# Fitting a nanobody to a phage tail terminator protein

Our target is a phage tail terminator family protein from Clostridium. The site lies across several strands and an adjoining loop, mixing hydrophobic, polar and acidic side chains.

Target sequence: MVAYNDIRNAFKTIITENYNGIPIYDESIQQGFKAPAFFMQLIPINGERENKNSKSRLMMMDVQYFPKDNSTDDAFDVVDGLENLFRDSIDVNGRSLKLEYTQYQTEYDGTGIVLHFNIFINYFELIREEPTGETASEVIVKGV

Starting nanobody: EVQLVESGGGLVQAGGSLRLSCVASGIIKNLLVLAWYRQPPGNERDWVATIVEGRTFYADSVKGRFTVSRDNAKNTLYLQMNSLEPEDTATYYCWDSLRGIWGQGTLVTVSS

The predicted pose of the binder on its target:
């Protein structure tokens, strides 16, 4: 089973390797940063089981980018770069996860331009029964 | 604080239609992930549909019959349910993924 943190780390590694010198923050650090900077948040989209033997996991990676000097050109360069990096699949601990599609939107947050680049991930996991009481129903949508 | 209030549930005959609403207060962020879930009587809560920035996603069991949409001006999420079957009987919940918030639910009963 691919853990959420494994997915997050795979995206972080790719972005770091291709945008060296630009820090990547998680959503818990929203003050005291300097552009350019990335933020990332992995968001589950679908619920738990689709049938008793497998589940479809549909997730969205929201990559936020604060462009250098509020530059629209810089933001669009990053759109082009991220689209090239995240076209087909991402390798997570030796497993290739399909990237369904991407989308982006720019907006103004009161201090400058923010790029939102969304990457949609779809994969299947086999459901394994555990002898303990821990179930998949608790994990996927509790909002943590 | 953010609250979600569902409405529009009721009793409907199989083959009928129903539209659910979820009114959200205080949601004006740059990214909004809202979903519908349902809990059939005596069963676990199942995912139904999600809307993310205008894109929609559906469970296989409801594709082609249900449509999720959003009115940003009213901060309202909708679920249009057509061709209803008895298996669609459940309490339907609205979910804000970013904030981890559930609504109170609205009951839909589909009779044969």
């Amino acid at each position: 089973m691919v853990a959420y943190n494994d997915i997050r780390n795979a995206f972080k590694t790719i972005i770091t390797e291709n945008y060296n010198g630009i820090p990547i923050y998680d959503e818990s650090i929203q003050q005291g940063f300097k552009a350019p900077a990335f933020f990332m948040q992995l968001i589950p989209i679908n619920g738990e089981r689709e049938n008793k033997n497998s589940k479809s996991r549909l997730m969205m990676m929201d990559v936020q980018y604060f462009p250098k000097d509020n530059s629209t050109d810089d933001a669009f360069d990053v759109v082009d770069g991220l689209e090239n990096l995240f076209r087909d699949s991402i390798d997570v601990n030796g497993r290739s996860l399909k990237l369904e599609y991407t989308q982006y939107q720019t907006e103004y947050d009161g201090t400058g331009i923010v790029l939102h680049f969304n990457i949609f991930i779809n994969y299947f996991e086999l459901i394994r029964e555990e002898p303990t009481g821990e179930t998949a129903s608790e994990v996927i949508v509790k909002g943590v | 604080e953010v609250q979600l209030v569902e409405s529009g549930g009721g009793l409907v005959q199989a083959g009928g239609s129903l539209r659910l609403s979820c009114v959200a207060s205080g949601i004006i962020k740059n990214l909004l992930v809202l979903a519908w879930y349902r809990q059939p009587p005596g069963n676990e809560r199942d995912w139904v549909a999600t809307i993310v920035e205008g894109r929609t996603f559906y469970a296989d069991s409801v594709k082609g019959r249900f449509t999720v949409s959003r009115d940003n001006a009213k901060n309202t999420l909708y679920l249009q349910m057509n061709s209803l079957e008895p298996e669609d009987t459940a309490t339907y919940y609205c979910w804000d993924s970013l904030r981890g918030i559930w609504g109170q639910g609205t009951l839909v009963t589909v009779s044969s």

Every structure and binding outcome here comes from computation, not measurement. Numbering is sequential along each chain, and residues are the nanobody's unless assigned to the target. Each mutant is made from the running best, initially the starting design.

## 1. Thr50Ile and Trp95Tyr

Thr50 in CDR2 rests against target Ile45 and hydrogen-bonds to its backbone, while Trp95 in CDR3 touches target Gly143. Are these edits harmful or helpful?

Harmful, the prediction suggests, and the mutant has no reliable placement. Isoleucine lacks threonine's hydroxyl, which may cost that hydrogen bond.

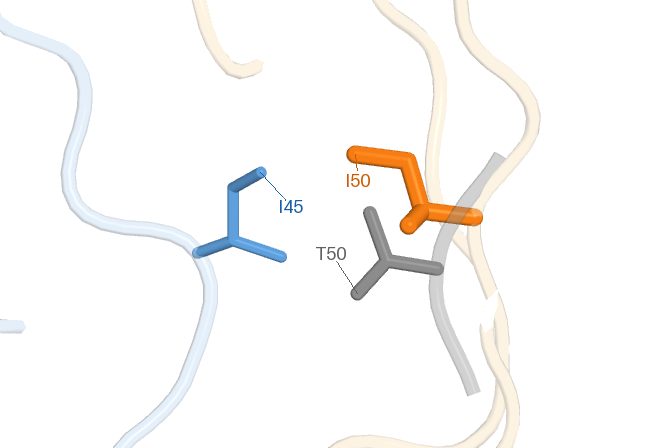
Thr50Ile beside target Ile45, with the old side chain gray, the new one orange and the target blue. Dashes in these pictures mark polar contacts in a single prediction; some don't hold up in repeat predictions, and the text doesn't count them.

## 2. Leu31Ile, Val33Pro and Arg55Glu

In CDR1, Leu31 grazes the site and Val33 meets target Ile43. Arg55 in CDR2 lies against target Tyr101, Gln103 and Phe120. What happens to binding strength?

Predicted strength decreases. Proline could distort the loop, or reversing the charge could hurt, but the pose is too uncertain to tell.

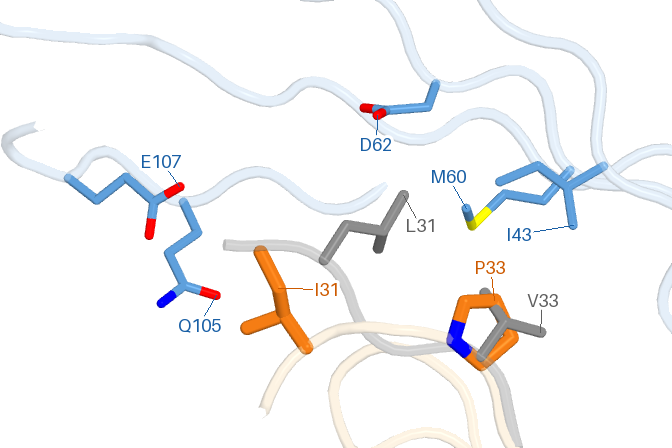
Leu31Ile and Val33Pro, overlaid on the earlier pose, near target Ile43, Met60 and Asp62.

## 3. Asn30Ser, Arg55Asn and Phe57Tyr

Asn30 in CDR1 contacts target His116. Arg55 and its CDR2 neighbor Phe57 share target Phe120, and Phe57 also covers target Ile45 and Leu58. Is this mutant a worse binder than the running best?

Yes, it is predicted to bind worse, with no dependable pose. A shorter side chain at 55 or a hydroxyl at 57 might disturb hydrophobic packing.

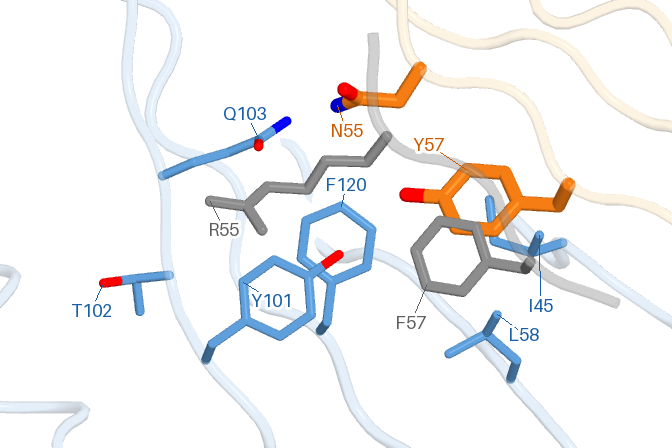
Phe57Tyr and Arg55Asn near target Ile45, Leu58, Tyr101 and Phe120.

## 4. Thr50Tyr and Arg55Asn

Thr50 holds target Ile45, and Arg55 reaches target Tyr101, Gln103 and Phe120. Do these edits improve complementarity?

No, computed binding worsens and the placement is unclear. Tyrosine may be too bulky so near the target's backbone.

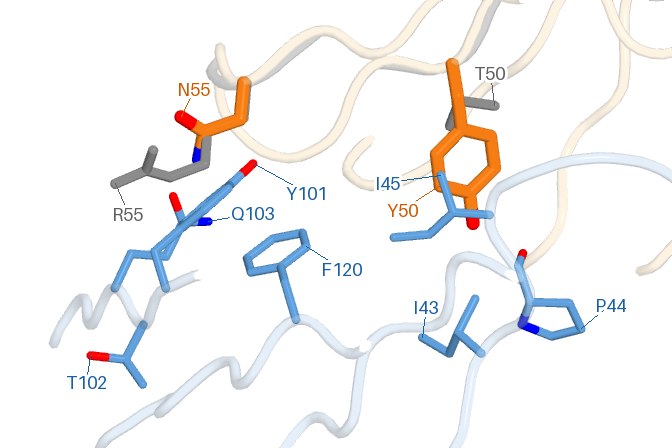
Thr50Tyr and Arg55Asn, overlaid on the earlier pose, near target Ile45, Tyr101 and Gln103.

## 5. Leu32Phe and Glu53Trp

Leu32 in CDR1 makes no lasting contact, and Glu53 in CDR2 only brushes target Gln103, Gln105 and Asn118. Would two aromatic rings compromise the hold?

Unlikely; the modelled hold tightens greatly, and this mutant becomes the running best. The pose shifts, with Phe32 against target Asp62 and His116. Trp53 lies on target Gln105 and His116 and hydrogen-bonds to target Asn118. The broad rings probably cover unused strand surface, though we cannot divide the credit.

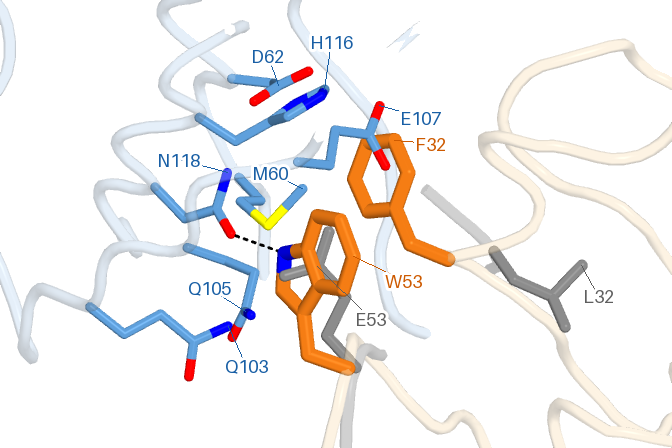
Glu53Trp and Leu32Phe near target Asp62, Gln105, His116 and Asn118.

## 6. Phe32Ile, Thr50Glu and Phe57Met

Phe32 now meets target Asp62 and His116, while Thr50 and Phe57 share target Ile45. Do these edits strengthen or weaken the complex?

They weaken it sharply in the prediction, leaving no trustworthy pose. Removing two rings and putting a charge beside a hydrophobic residue could both contribute.

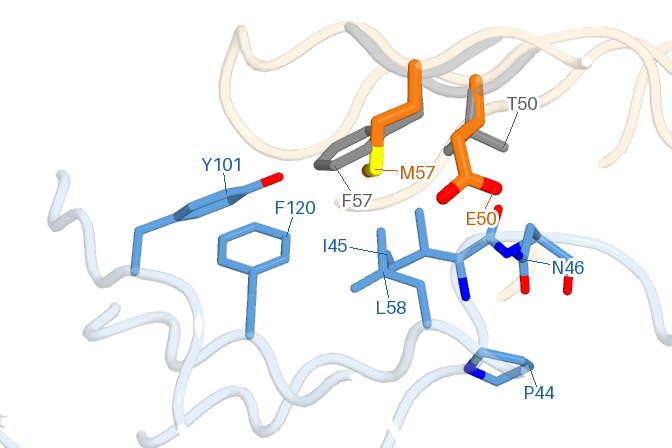
Phe57Met and Thr50Glu, overlaid on the earlier pose, near target Ile45, Leu58 and Phe120.

## 7. Phe32His and Thr50Tyr

Phe32 leans on target Asp62 and His116, and Thr50 bonds to the target's backbone. Does this pair harm or help?

It harms predicted binding greatly, and no clear pose emerges. Histidine's smaller, polar ring may pack poorly, or Tyr50 may crowd the backbone.

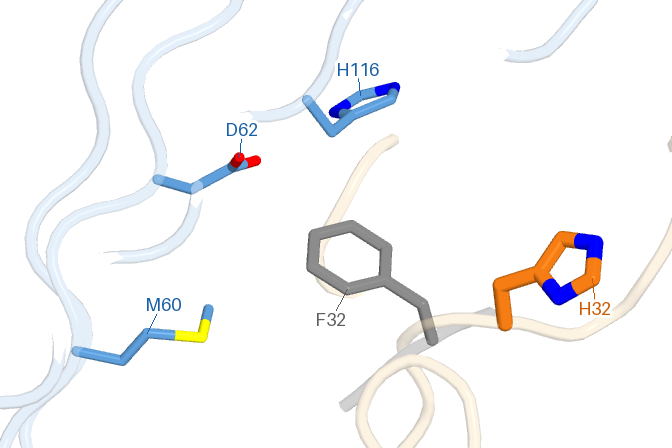
Phe32His near target Met60, Asp62 and His116.

## 8. Val52Trp, Phe57Tyr and Ser97Ile

Val52 in CDR2 sits on target Met60 and Phe120, and Phe57 on target Ile45, Leu58, Tyr101 and Phe120. Ser97 in CDR3 skims target Ile43 and Pro44. How does binding strength respond?

Computed strength falls steeply. The new contacts are unresolved, but tryptophan may overfill valine's space.

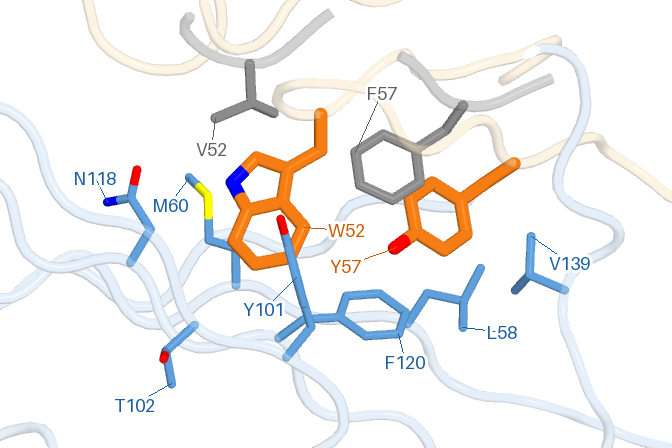
Val52Trp and Phe57Tyr near target Leu58, Met60, Tyr101 and Phe120.

## 9. Phe32Val and Val52Thr

Phe32 covers target Asp62 and His116, and Val52 target Met60 and Phe120. Is this mutant a worse binder than the running best?

Yes, it is expected to bind worse. Val32 hardly reaches the ring's partners, and Trp53 loses its bond to target Asn118. Thr52 keeps target Met60 and hydrogen-bonds to target Gln103, while Arg55 gains a bond to target Tyr101. These additions apparently cannot repay the losses.

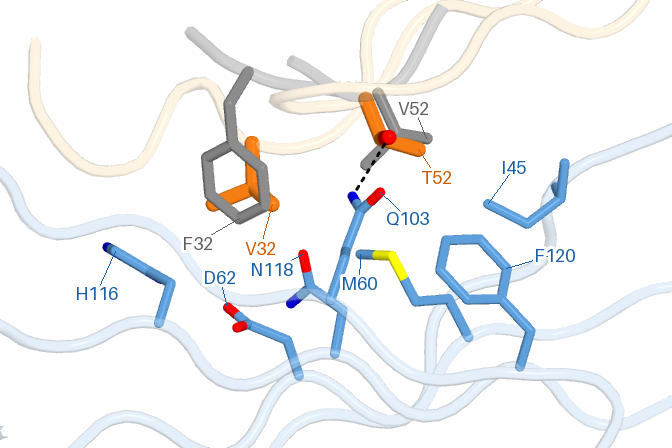
Val52Thr and Phe32Val near target Met60, Asp62, Gln103 and His116.

## 10. Asn30Tyr, Phe32Leu and Ser97Asp

Asn30 brushes target Glu107 and His116, Phe32 presses on target Asp62 and His116, and Ser97 grazes target Ile43. Does complementarity improve?

No, modelled binding worsens greatly, with no settled pose. Leucine may not replace the ring's packing, and aspartate may suit this partly acidic face poorly.

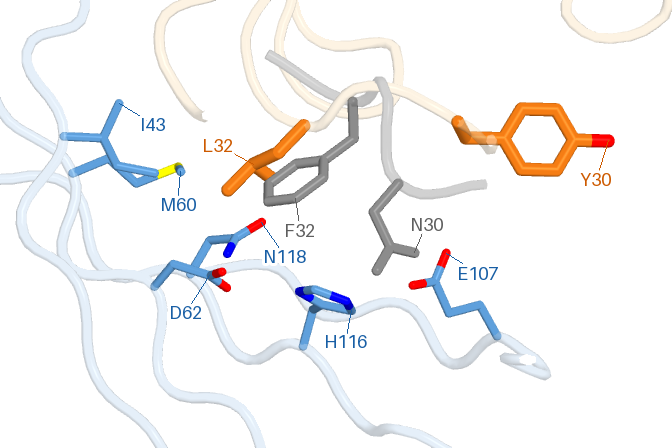
Asn30Tyr and Phe32Leu, overlaid on the earlier pose, near target Asp62, Glu107 and His116.

## 11. Asn30Ser, Trp95Val and Leu98Tyr

Asn30 scarcely reaches target Glu107, Trp95 no longer has a steady partner, and Leu98 in CDR3 contacts target Ile43. Would these edits compromise the hold?

Probably not; the predicted hold tightens, and all three enter the running best. Ser30 hydrogen-bonds to target Glu107 through backbone and side chain. Tyr98 does likewise with target Gln41, bonds to target Gln64, and rests on target Gln41 and Ile43. Val95 stays out of contact, so the new polar links are the likelier explanation, although no edit is isolated.

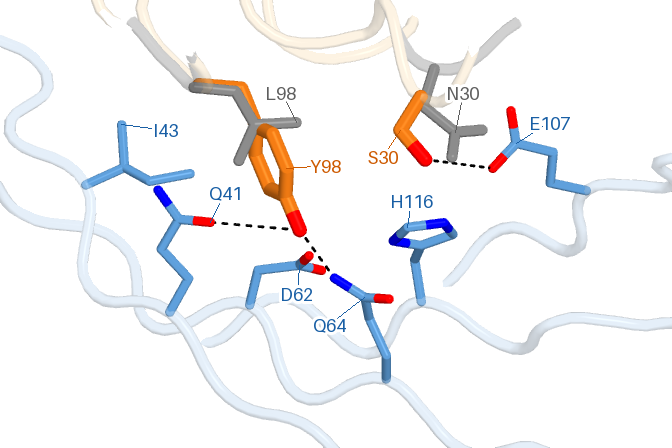
Leu98Tyr and Asn30Ser near target Gln41, Ile43, Gln64 and Glu107.

## 12. Phe32Asp and Tyr98Val

Phe32 lies against target Asp62 and His116, and Tyr98 bonds to target Gln41 and Gln64. Is the complex strengthened or weakened?

Greatly weakened, by computation. Asp32 makes no steady contact, perhaps repelled by target Asp62, and Val98 keeps only target Ile43. Despite some new packing elsewhere, Ser30, Trp53 and Arg55 lose hydrogen bonds, and the nanobody's Asp60 approaches the like-charged target Glu50.

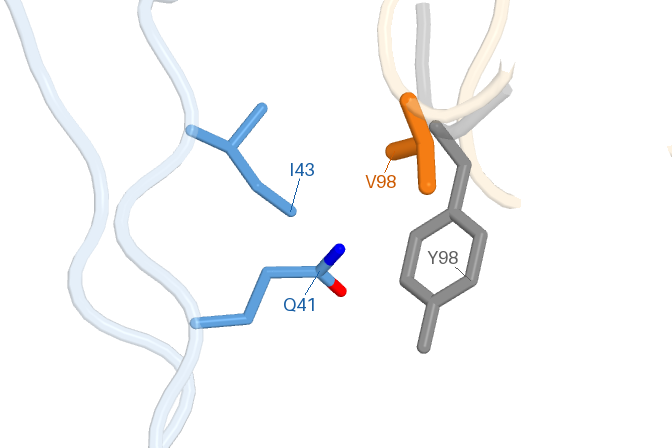
Tyr98Val near target Gln41 and Ile43, with the old binder overlaid on the new pose.

## 13. Phe32Gln and Trp53Ser

Both rings touch target His116, and Trp53 also engages target Gln105, Glu107 and Asn118. Are polar replacements harmful or helpful?

Harmful, according to the prediction. Gln32 finds no steady partner, Ser53 only skims the surface, and Tyr98 trades a bond to target Gln41 for one to target Asp62. The replacements seem to lack the rings' breadth.

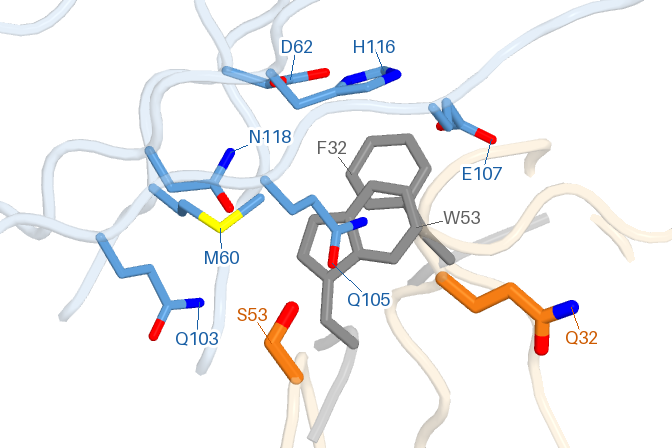
Trp53Ser and Phe32Gln near target Asp62, Gln105, His116 and Asn118.

## 14. Lys29Arg, Arg55Asn and Ser97Gln

Lys29 in CDR1 grazes target Glu107, and Ser97 target Ile43. Arg55 covers target Tyr101 and Phe120 and bonds to target Gln103. What is the impact on binding strength?

Predicted strength decreases. Arg29 stays peripheral, Asn55 hydrogen-bonds to target Tyr101 and Gln103, and Gln97 to the backbone of target Pro44 and Ile45. However, position 55 leaves target Phe120 and Thr50 loses its bond to target Ile45, which may outweigh those gains.

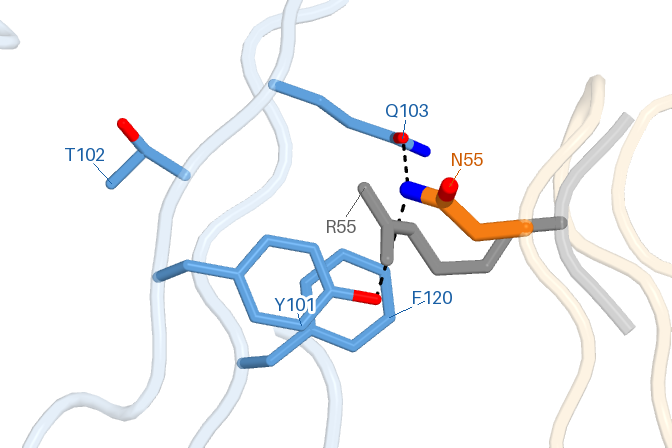
Arg55Asn near target Tyr101, Gln103 and Phe120.

## 15. Val52Ser and Tyr98Glu

Val52 contacts target Met60 and Phe120, and Tyr98 target Gln41, Ile43 and Gln64. Does this mutant bind worse than the running best?

Yes, as modelled. Ser52 exchanges hydrophobic packing for a bond to target Gln103. Glu98 keeps its backbone bond and its contact with target Ile43, but loses tyrosine's side-chain bonds and sits near target Asp62, where repulsion is plausible.

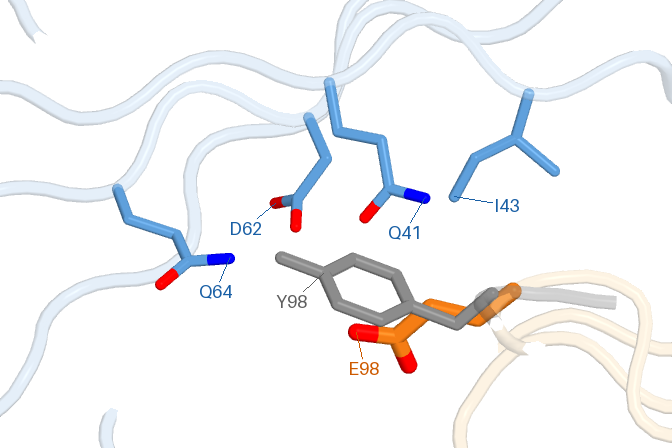
Tyr98Glu near target Gln41, Ile43, Asp62 and Gln64.

## 16. Thr50Leu and Trp53Gln

Thr50 bonds to target Ile45, while Trp53 spans target Gln105, Glu107 and His116. Do these edits improve the fit?

No, computed binding is much worse and the pose is unreliable. Losing the hydroxyl, the broad ring or both could explain it.

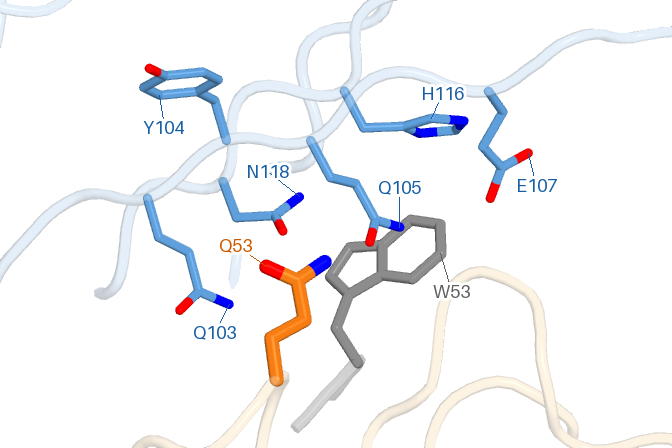
Trp53Gln near target Gln105, Glu107, His116 and Asn118.

## 17. Val33Thr, Leu34Met and Arg55Val

Val33 touches target Ile43, Leu34 in CDR1 has no steady contact, and Arg55 spans target Tyr101, Gln103 and Phe120. Would these edits compromise the hold?

Yes, severely, in the prediction. Thr33 and Val55 make only glancing contact, and Met34 finds no partner. The pose shifts, Phe32 leaves target Asp62 and His116, and Ser30 loses its backbone bond. Weaker local packing may unseat the wider interface.

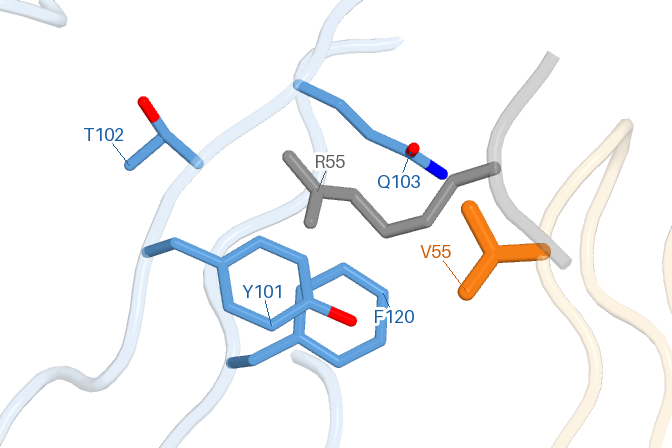
Arg55Val near target Tyr101, Gln103 and Phe120.

## What does this target want?

The overall best is mutant 11, carrying Asn30Ser, Leu32Phe, Glu53Trp, Trp95Val and Leu98Tyr. It is predicted to bind far better than the start, with moderate confidence in its interface.

Its sequence: EVQLVESGGGLVQAGGSLRLSCVASGIIKSLFVLAWYRQPPGNERDWVATIVWGRTFYADSVKGRFTVSRDNAKNTLYLQMNSLEPEDTATYYCVDSYRGIWGQGTLVTVSS

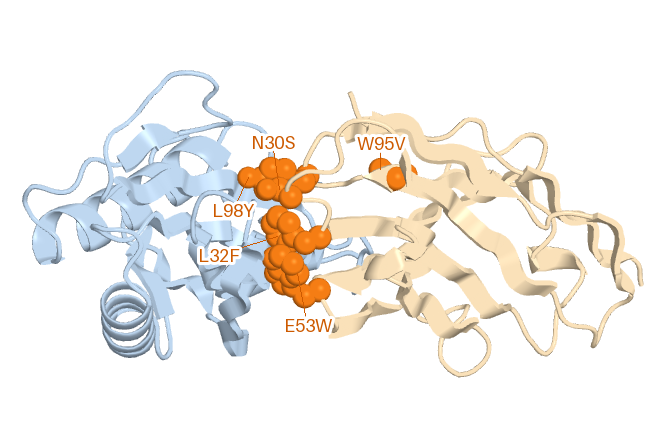
The final complex, with the target pale blue, the nanobody pale orange and side chains that differ from the start as orange spheres.

Because the edits always come in groups, each position's preference is an inference. The predictions favor broad aromatics, Phe32 and Trp53, around target His116. They favor Ser30 bonding to target Glu107, and Tyr98 covering target Ile43 while bonding to target Gln41 and Gln64.

They also favor keeping small, hydroxyl-bearing Thr50 at the backbone of target Ile45, where the unedited framework Trp47 bonds too. Hydrophobic Val33, Val52 and Phe57 suit the patch formed by target Ile43, Ile45, Leu58, Met60 and Phe120, and the long Arg55 reaches across target Tyr101, Gln103 and Phe120.

The predictions disfavor shrinking those rings or Arg55, enlarging positions 50 or 52, placing acids near target Asp62, and gaining hydrogen bonds at the expense of packing.